# A nanobody against a DUF4376 protein from Deefgea

The binder covers a largely helical surface of a DUF4376 domain-containing protein from Deefgea. Two phenylalanines and an isoleucine form a hydrophobic patch, with glutamines and an aspartate to one side and a valine, a glutamate and an arginine nearby. All structures and binding effects here are computed rather than measured, and they may be mistaken.

Target sequence: MYQLTKNPDIVILIENGASIPRGHRWFNDYETWLAAGGVPLTVETDEELRQGMVTKINTWRDQQEAAGFVFGHAEHTWDGGVAVATRLQNSVKMPWLPAGFYWTDANNVDVPMTLEQLQQLIAAHDQAIFNQGFRIHDRQRTMKAEVEKLSGEALAGFVVGWPA

Starting nanobody: QLQLVESGGGLVQPGGSLRLSCEASGFTFSGTPMAWYRQAPGKQRELVAFIAYYGVALYADSVKGRFTISRDNAKNTVYLQMNSLRPEDTAIYYCAKFSIDSSLRFTFYWGKGTPVTVSS

Numbering runs sequentially along each chain and follows no antibody scheme. At the start, the binder's CDR2 lies along target Gln119 to Phe130, its framework meets target Gln127, Phe130 and Phe134, and its CDR3 reaches from those phenylalanines to target Glu65 and Val82.

## CDR3 and the Glu65 patch

The first variant combines p.Pro33Tyr, p.Arg105Lys and p.Phe106Asn, and is predicted to underperform the starting design. In CDR3, Phe106 rests against target Glu65, Val82, Ile129, Gly133 and Ile136, and its backbone hydrogen-bonds to Glu65. Binder Arg105 sits near the like-charged target Arg61, while Pro33 in CDR1 grazes target Asp126 and Phe130. The variant cannot be placed reliably, so its contacts are unknown. Trading a well-packed ring for a small amide is a plausible cost, though no swap is isolated.

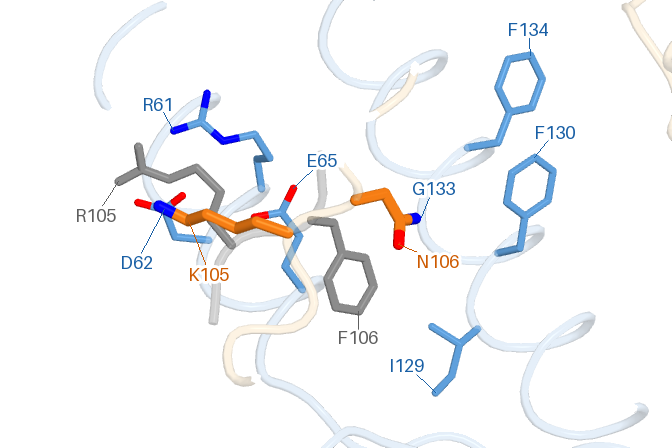
The swaps p.Phe106Asn and p.Arg105Lys, with old side chains in gray, new ones in orange and target residues, including Arg61, Glu65 and Ile129, in blue. Each close-up shows one of several predicted models, with close polar atoms joined by dashes; the text follows the consensus of the predictions, so the two can differ.

The variant with p.Arg105Tyr and p.Phe106Val is expected to engage the target less strongly than the best design so far, which is still the start. Tyrosine removes the positive charge near target Arg61, and valine keeps binder position 106 hydrophobic, yet no dependable binding arrangement emerges. Valine may be too short to cover the patch that phenylalanine spans.

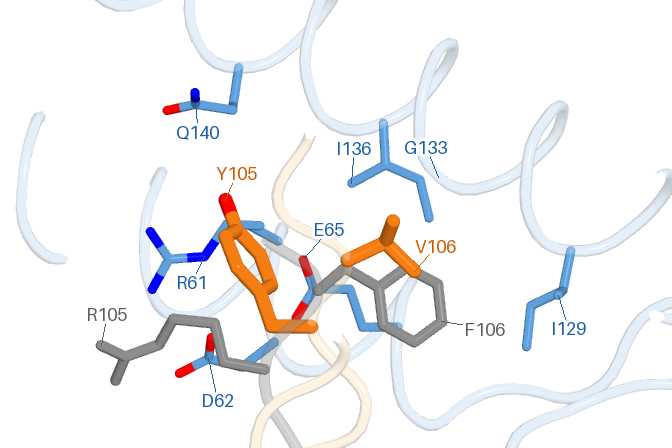
The swaps p.Phe106Val and p.Arg105Tyr, laid onto the earlier design's pose beside target Arg61, Glu65, Ile129 and Ile136.

## CDR2 and the surface around Phe130

With p.Tyr53Ser, predicted binding is essentially unaffected. This CDR2 tyrosine only brushes target Gln89, and serine makes no lasting contact, so the ring appears dispensable. The starting design stays in place.

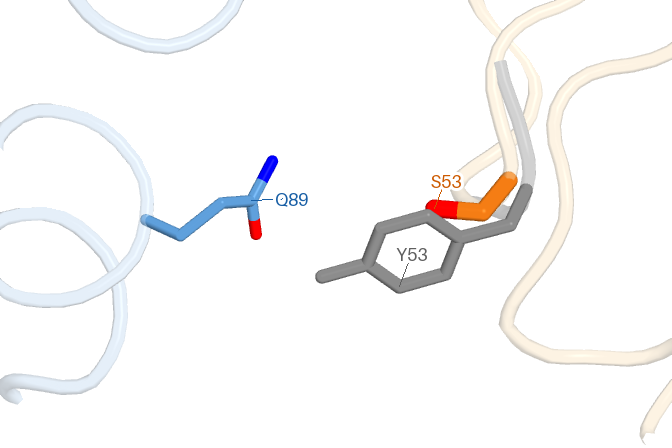
The swap p.Tyr53Ser beside target Gln89.

Within the binder, pairing p.Tyr53Thr with p.Phe108Trp decreases predicted affinity. Phe108 in CDR3 lies against target Phe130 and Phe134, and the variant's own contacts are uncertain. Since binder position 53 tolerates losing its ring, the bulk of tryptophan is the likelier problem, although threonine is not tested alone.

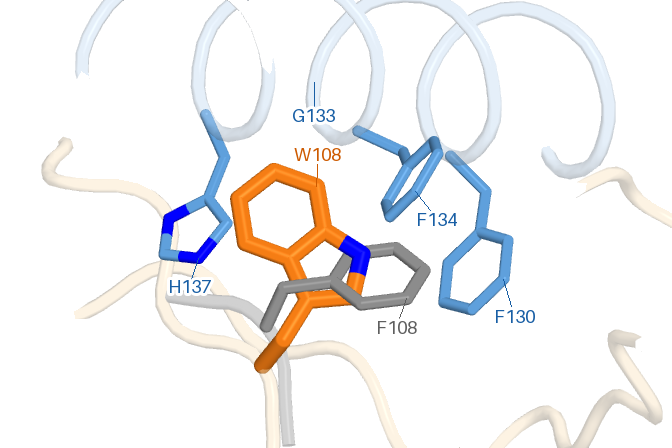
The swap p.Phe108Trp beside target Phe130, Gly133, Phe134 and His137.

The single swap p.Phe98Leu is predicted to underperform the best design so far. In CDR3, Phe98 presses against target Ile129 and Phe130. The smaller leucine may cover them less well in this setting, but the modelled complex is too uncertain to confirm that.

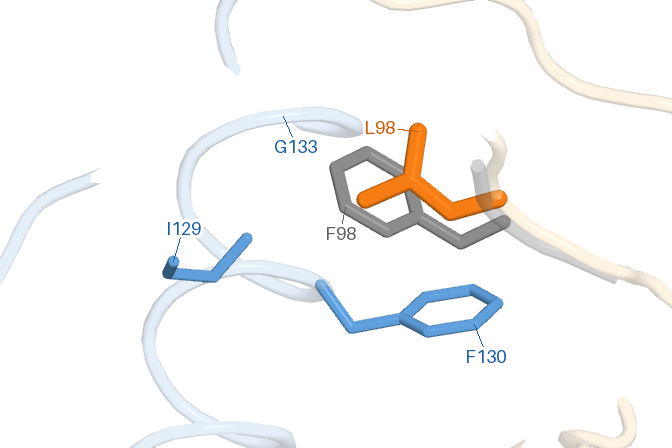
The swap p.Phe98Leu beside target Ile129, Phe130 and Gly133.

The variant carrying p.Tyr54Ile, p.Phe98Val and p.Phe106Lys is modelled to engage the target less strongly than the start. Isoleucine lacks the hydroxyl of binder Tyr54, a CDR2 residue that hydrogen-bonds to the backbone of target Gln119 and Ala123. The other swaps take rings off the hydrophobic patch and introduce a charge. Any of these could matter, and there is no trustworthy structure to distinguish them.

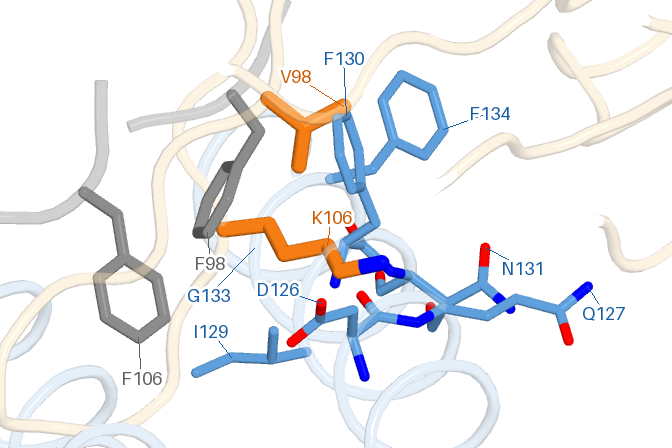
The swaps p.Phe106Lys and p.Phe98Val, laid onto the earlier design's pose beside target Ile129, Phe130 and Gly133.

When p.Tyr53Ser, p.Leu58Thr and p.Phe98Leu come together, predicted binding improves greatly. Binder Ser53 now hydrogen-bonds to target Asp126 through both side chain and backbone. Also in CDR2, Leu58 only lay against target Ala123 and Gln127, whereas Thr58 touches Gln127 and hydrogen-bonds to it. Binder Leu98 keeps contact with target Phe130. Elsewhere, binder Pro33 and Ala52 settle onto target Asp126 and binder Leu104 onto target Val82, while framework Arg45 and Leu47 lose their contacts.

Alone, the serine swap is neutral and the leucine swap unfavorable, so the gain may come from Thr58 or from the combination letting the binder sit differently. All three swaps carry forward in the new best design so far.

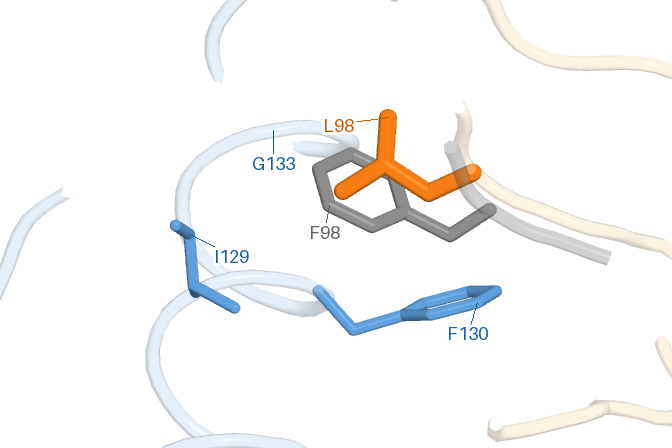
The swap p.Phe98Leu in the combined variant, beside target Ile129, Phe130 and Gly133.

Introducing p.Pro33Leu, p.Val56Leu and p.Phe106Pro sharply decreases the binder's expected affinity. Binder Pro33 and Val56 rest on target Asp126 and Ala123 respectively, where leucines might crowd. Proline at binder position 106 removes the ring and constrains a backbone that hydrogen-bonds to target Glu65. These remain possibilities, as the variant has no well-defined placement.

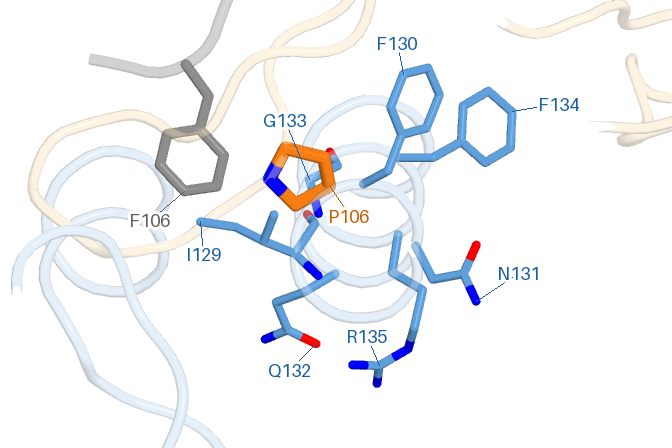
The swap p.Phe106Pro, laid onto the earlier design's pose beside target Ile129, Phe130 and Gly133.

On its own, p.Leu98Asp is predicted to fall far short of the best design so far. Binder Leu98 lies against target Phe130. The new contacts are unresolved, but burying a carboxylate beside that ring would probably strip it of water without supplying a polar partner.

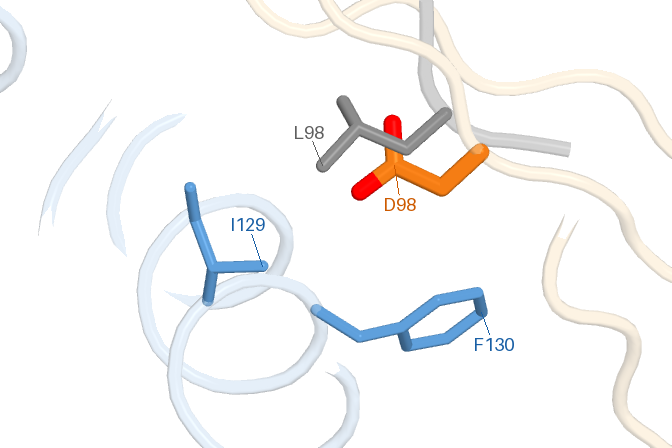
The swap p.Leu98Asp beside target Ile129 and Phe130.

## The helical stretch from Gln119 to His137

The p.Tyr54Asn variant is predicted to engage the target more strongly than the best design so far. In that design, binder Tyr54 leans on target Gln119 and Ile122 without its original hydrogen bonds. Asn54 bonds to both the backbone and the side chain of Gln119, suggesting that a short amide suits this polar edge. The swap carries forward.

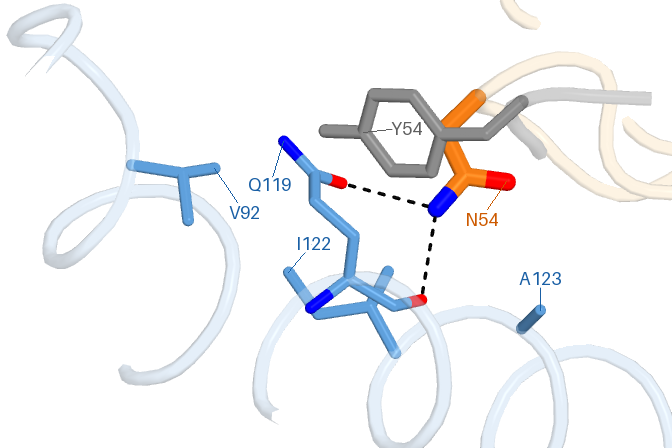
The swap p.Tyr54Asn beside target Gln119, Ile122 and Ala123.

As for p.Phe108Met, computed binding is about unchanged. Methionine keeps the ring's contacts with target Phe130, Gly133 and Phe134 and also reaches His137. A flexible hydrophobic chain seems an adequate substitute, but the binder retains Phe108.

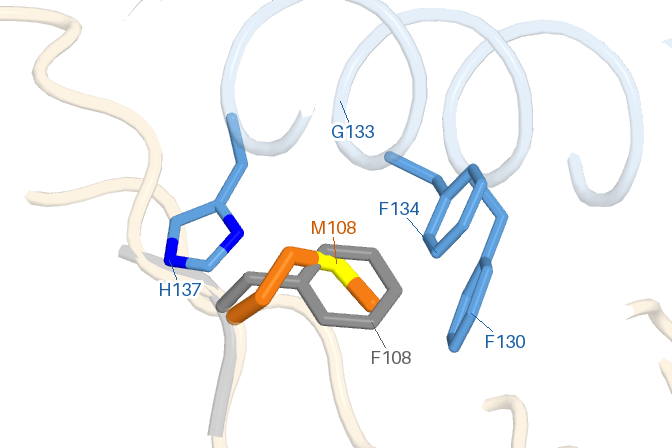
The swap p.Phe108Met beside target Phe130, Gly133, Phe134 and His137.

Within CDR2, p.Asn54Val with p.Ala57Pro lowers predicted affinity. Valine touches target Gln119 and Ile122 but cannot supply asparagine's hydrogen bonds, a likely cost. Binder position 57 makes no steady contact before or after, though proline could affect the loop's shape.

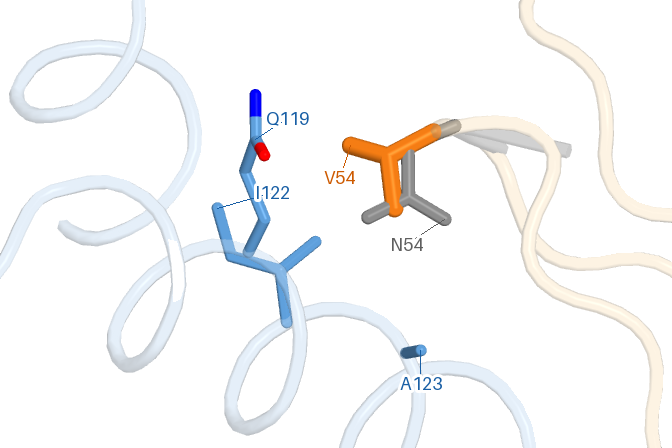
The swap p.Asn54Val beside target Gln119, Ile122 and Ala123.

The pair p.Leu98Trp and p.Phe108Ile is modelled to underperform the best design so far by a wide margin. Binder Trp98 reaches target Ile129 as well as Phe130, but binder Ile108 loses target Phe130 and Gly133, keeping only Phe134. Binder Leu104 also leaves target Val82, while binder Arg105 gains a salt bridge to target Glu65. The reshaped packing probably displaces CDR3 at a cost that the salt bridge cannot repay.

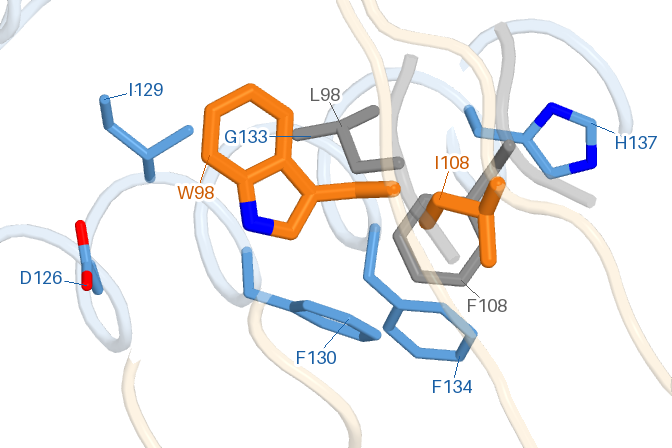
The swaps p.Phe108Ile and p.Leu98Trp beside target Ile129, Phe130, Gly133 and Phe134.

The variant with p.Phe50Met, p.Ser53Gly and p.Phe108Tyr is expected to engage the target far less strongly. In CDR2, Phe50 spans target Asp126, Gln127 and Phe130, whereas methionine misses Asp126. Glycine gives up serine's hydrogen bonds to target Asp126 and Gln89, and binder Asn54 loses a bond to target Gln119. Binder Tyr108 adds bonds to the backbone of target Phe130 and Phe134 and touches His137, so the CDR2 losses are the likelier cause.

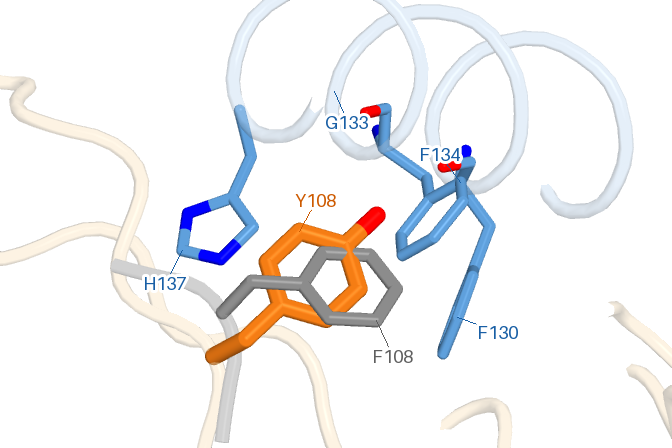
The swap p.Phe108Tyr beside target Phe130, Gly133, Phe134 and His137.

With p.Phe50Thr and p.Val56Phe, predicted binding suffers badly. Binder Thr50 falls short of target Asp126, and the larger Phe56 trades target Ala123 for Glu116, Gln119 and Gln120. Binder Ala52 and Ser53 also let go of Asp126, while framework Tyr37, Gln44 and Arg45 gain contacts with target Phe130, Asp138 and Phe134 respectively. The binder seems to tilt toward its framework at the expense of CDR2.

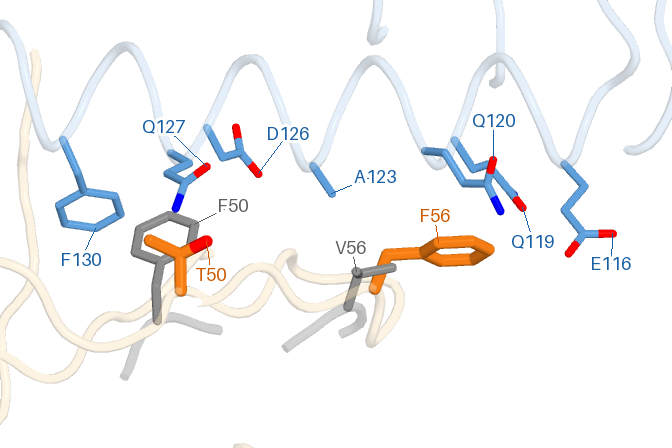
The swaps p.Phe50Thr and p.Val56Phe beside target Gln119, Ala123, Asp126 and Phe130.

## The loops around Asp126 and Val82

Together, p.Pro33Met and p.Leu104Gly increase the binder's predicted affinity. In CDR1, proline rests only on target Asp126, while methionine extends across Ile129 and Phe130 too. In CDR3, glycine surrenders leucine's packing against target Val82 and merely skims Val82 and Glu65. Framework Trp110 gains a hydrogen bond to target His137. Better hydrophobic coverage could explain the gain, as could a freer CDR3, and neither swap is tested alone. Both carry forward.

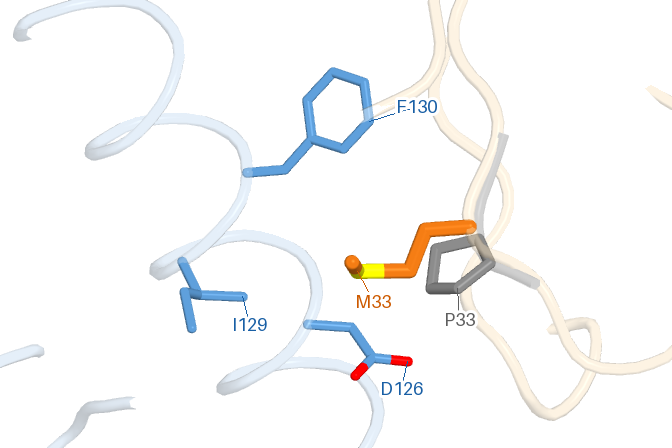
The swap p.Pro33Met beside target Asp126, Ile129 and Phe130.

The set p.Met33Ser, p.Asn54Ile and p.Leu98Phe is predicted to underperform the best design so far. Binder Ser33 hydrogen-bonds to target Asp126 but gives up methionine's packing, although binder Phe98 reaches target Ile129 as well as Phe130. Binder Ile54 exchanges the bonds to target Gln119 for contact with Gln120 and Ala123. Binder Ala52 and Ser53 lose their hold on Asp126, and the new bond apparently cannot offset these losses.

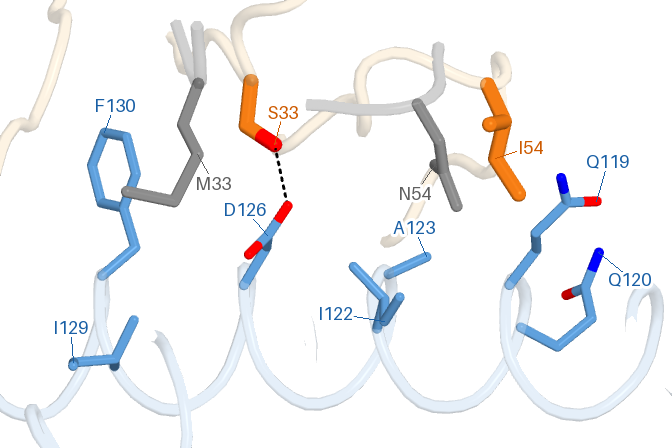
The swaps p.Asn54Ile and p.Met33Ser beside target Gln119, Ala123, Asp126 and Ile129.

The variant with p.Phe50Leu and p.Ser53Ala is computed to engage the target much less strongly than the best design so far. Leucine keeps target Gln127 and Phe130 but misses Asp126, and alanine retains none of serine's hydrogen bonds to it. Binder Ala52 also parts from target Ala123 and Asp126, and binder Met33 from target Ile129. A loosened fit around Asp126 is again the probable cause, though the swaps cannot be separated.

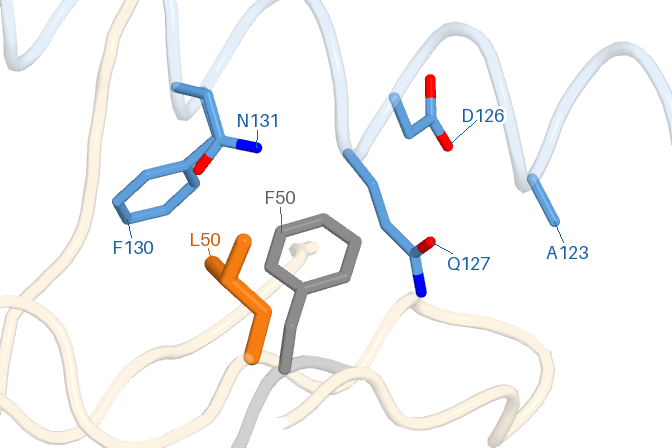
The swap p.Phe50Leu beside target Asp126, Gln127 and Phe130.

## The whole interface

The best design overall carries p.Pro33Met, p.Tyr53Ser, p.Tyr54Asn, p.Leu58Thr, p.Phe98Leu and p.Leu104Gly. It is predicted to bind far better than the start, and its interface is modelled with confidence.

Final nanobody: QLQLVESGGGLVQPGGSLRLSCEASGFTFSGTMMAWYRQAPGKQRELVAFIASNGVATYADSVKGRFTISRDNAKNTVYLQMNSLRPEDTAIYYCAKLSIDSSGRFTFYWGKGTPVTVSS

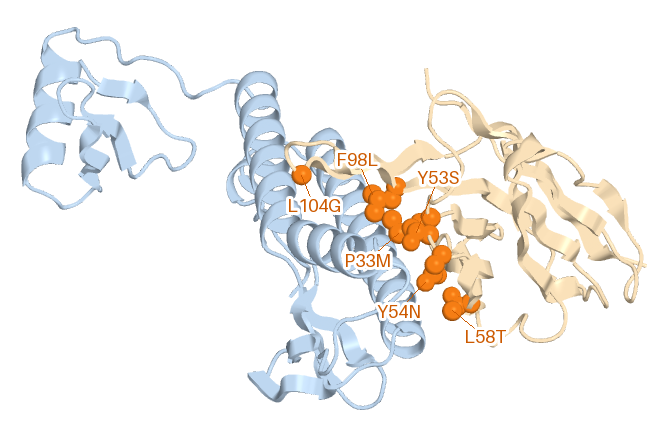
The final complex, with the target in pale blue, the binder in pale orange and side chains that differ from the start as orange spheres.

The predictions favor hydrophobic cover over target Ile129, Phe130, Gly133 and Phe134. The binder supplies it through Met33, Phe50, Leu98, Phe106 and phenylalanine or methionine at 108, supported by Ala35, Tyr37 and Trp110. The choice between leucine and phenylalanine at binder position 98 may depend on the accompanying CDR2 residues. Along the polar side, the predictions favor short hydrogen-bonding side chains: binder Ser53 for target Asp126, binder Asn54 for target Gln119 and binder Thr58 for target Gln127.

They disfavor aspartate at binder position 98 and combinations that pull CDR2 away from target Asp126. Every variant that replaces binder Phe50 or Phe106, puts valine or isoleucine at 54, or puts tryptophan or isoleucine at 108 is also predicted to fare worse, although those swaps always come with others. New polar contacts elsewhere do not rescue the modelled variants that give up central packing or the CDR2 hydrogen bonds.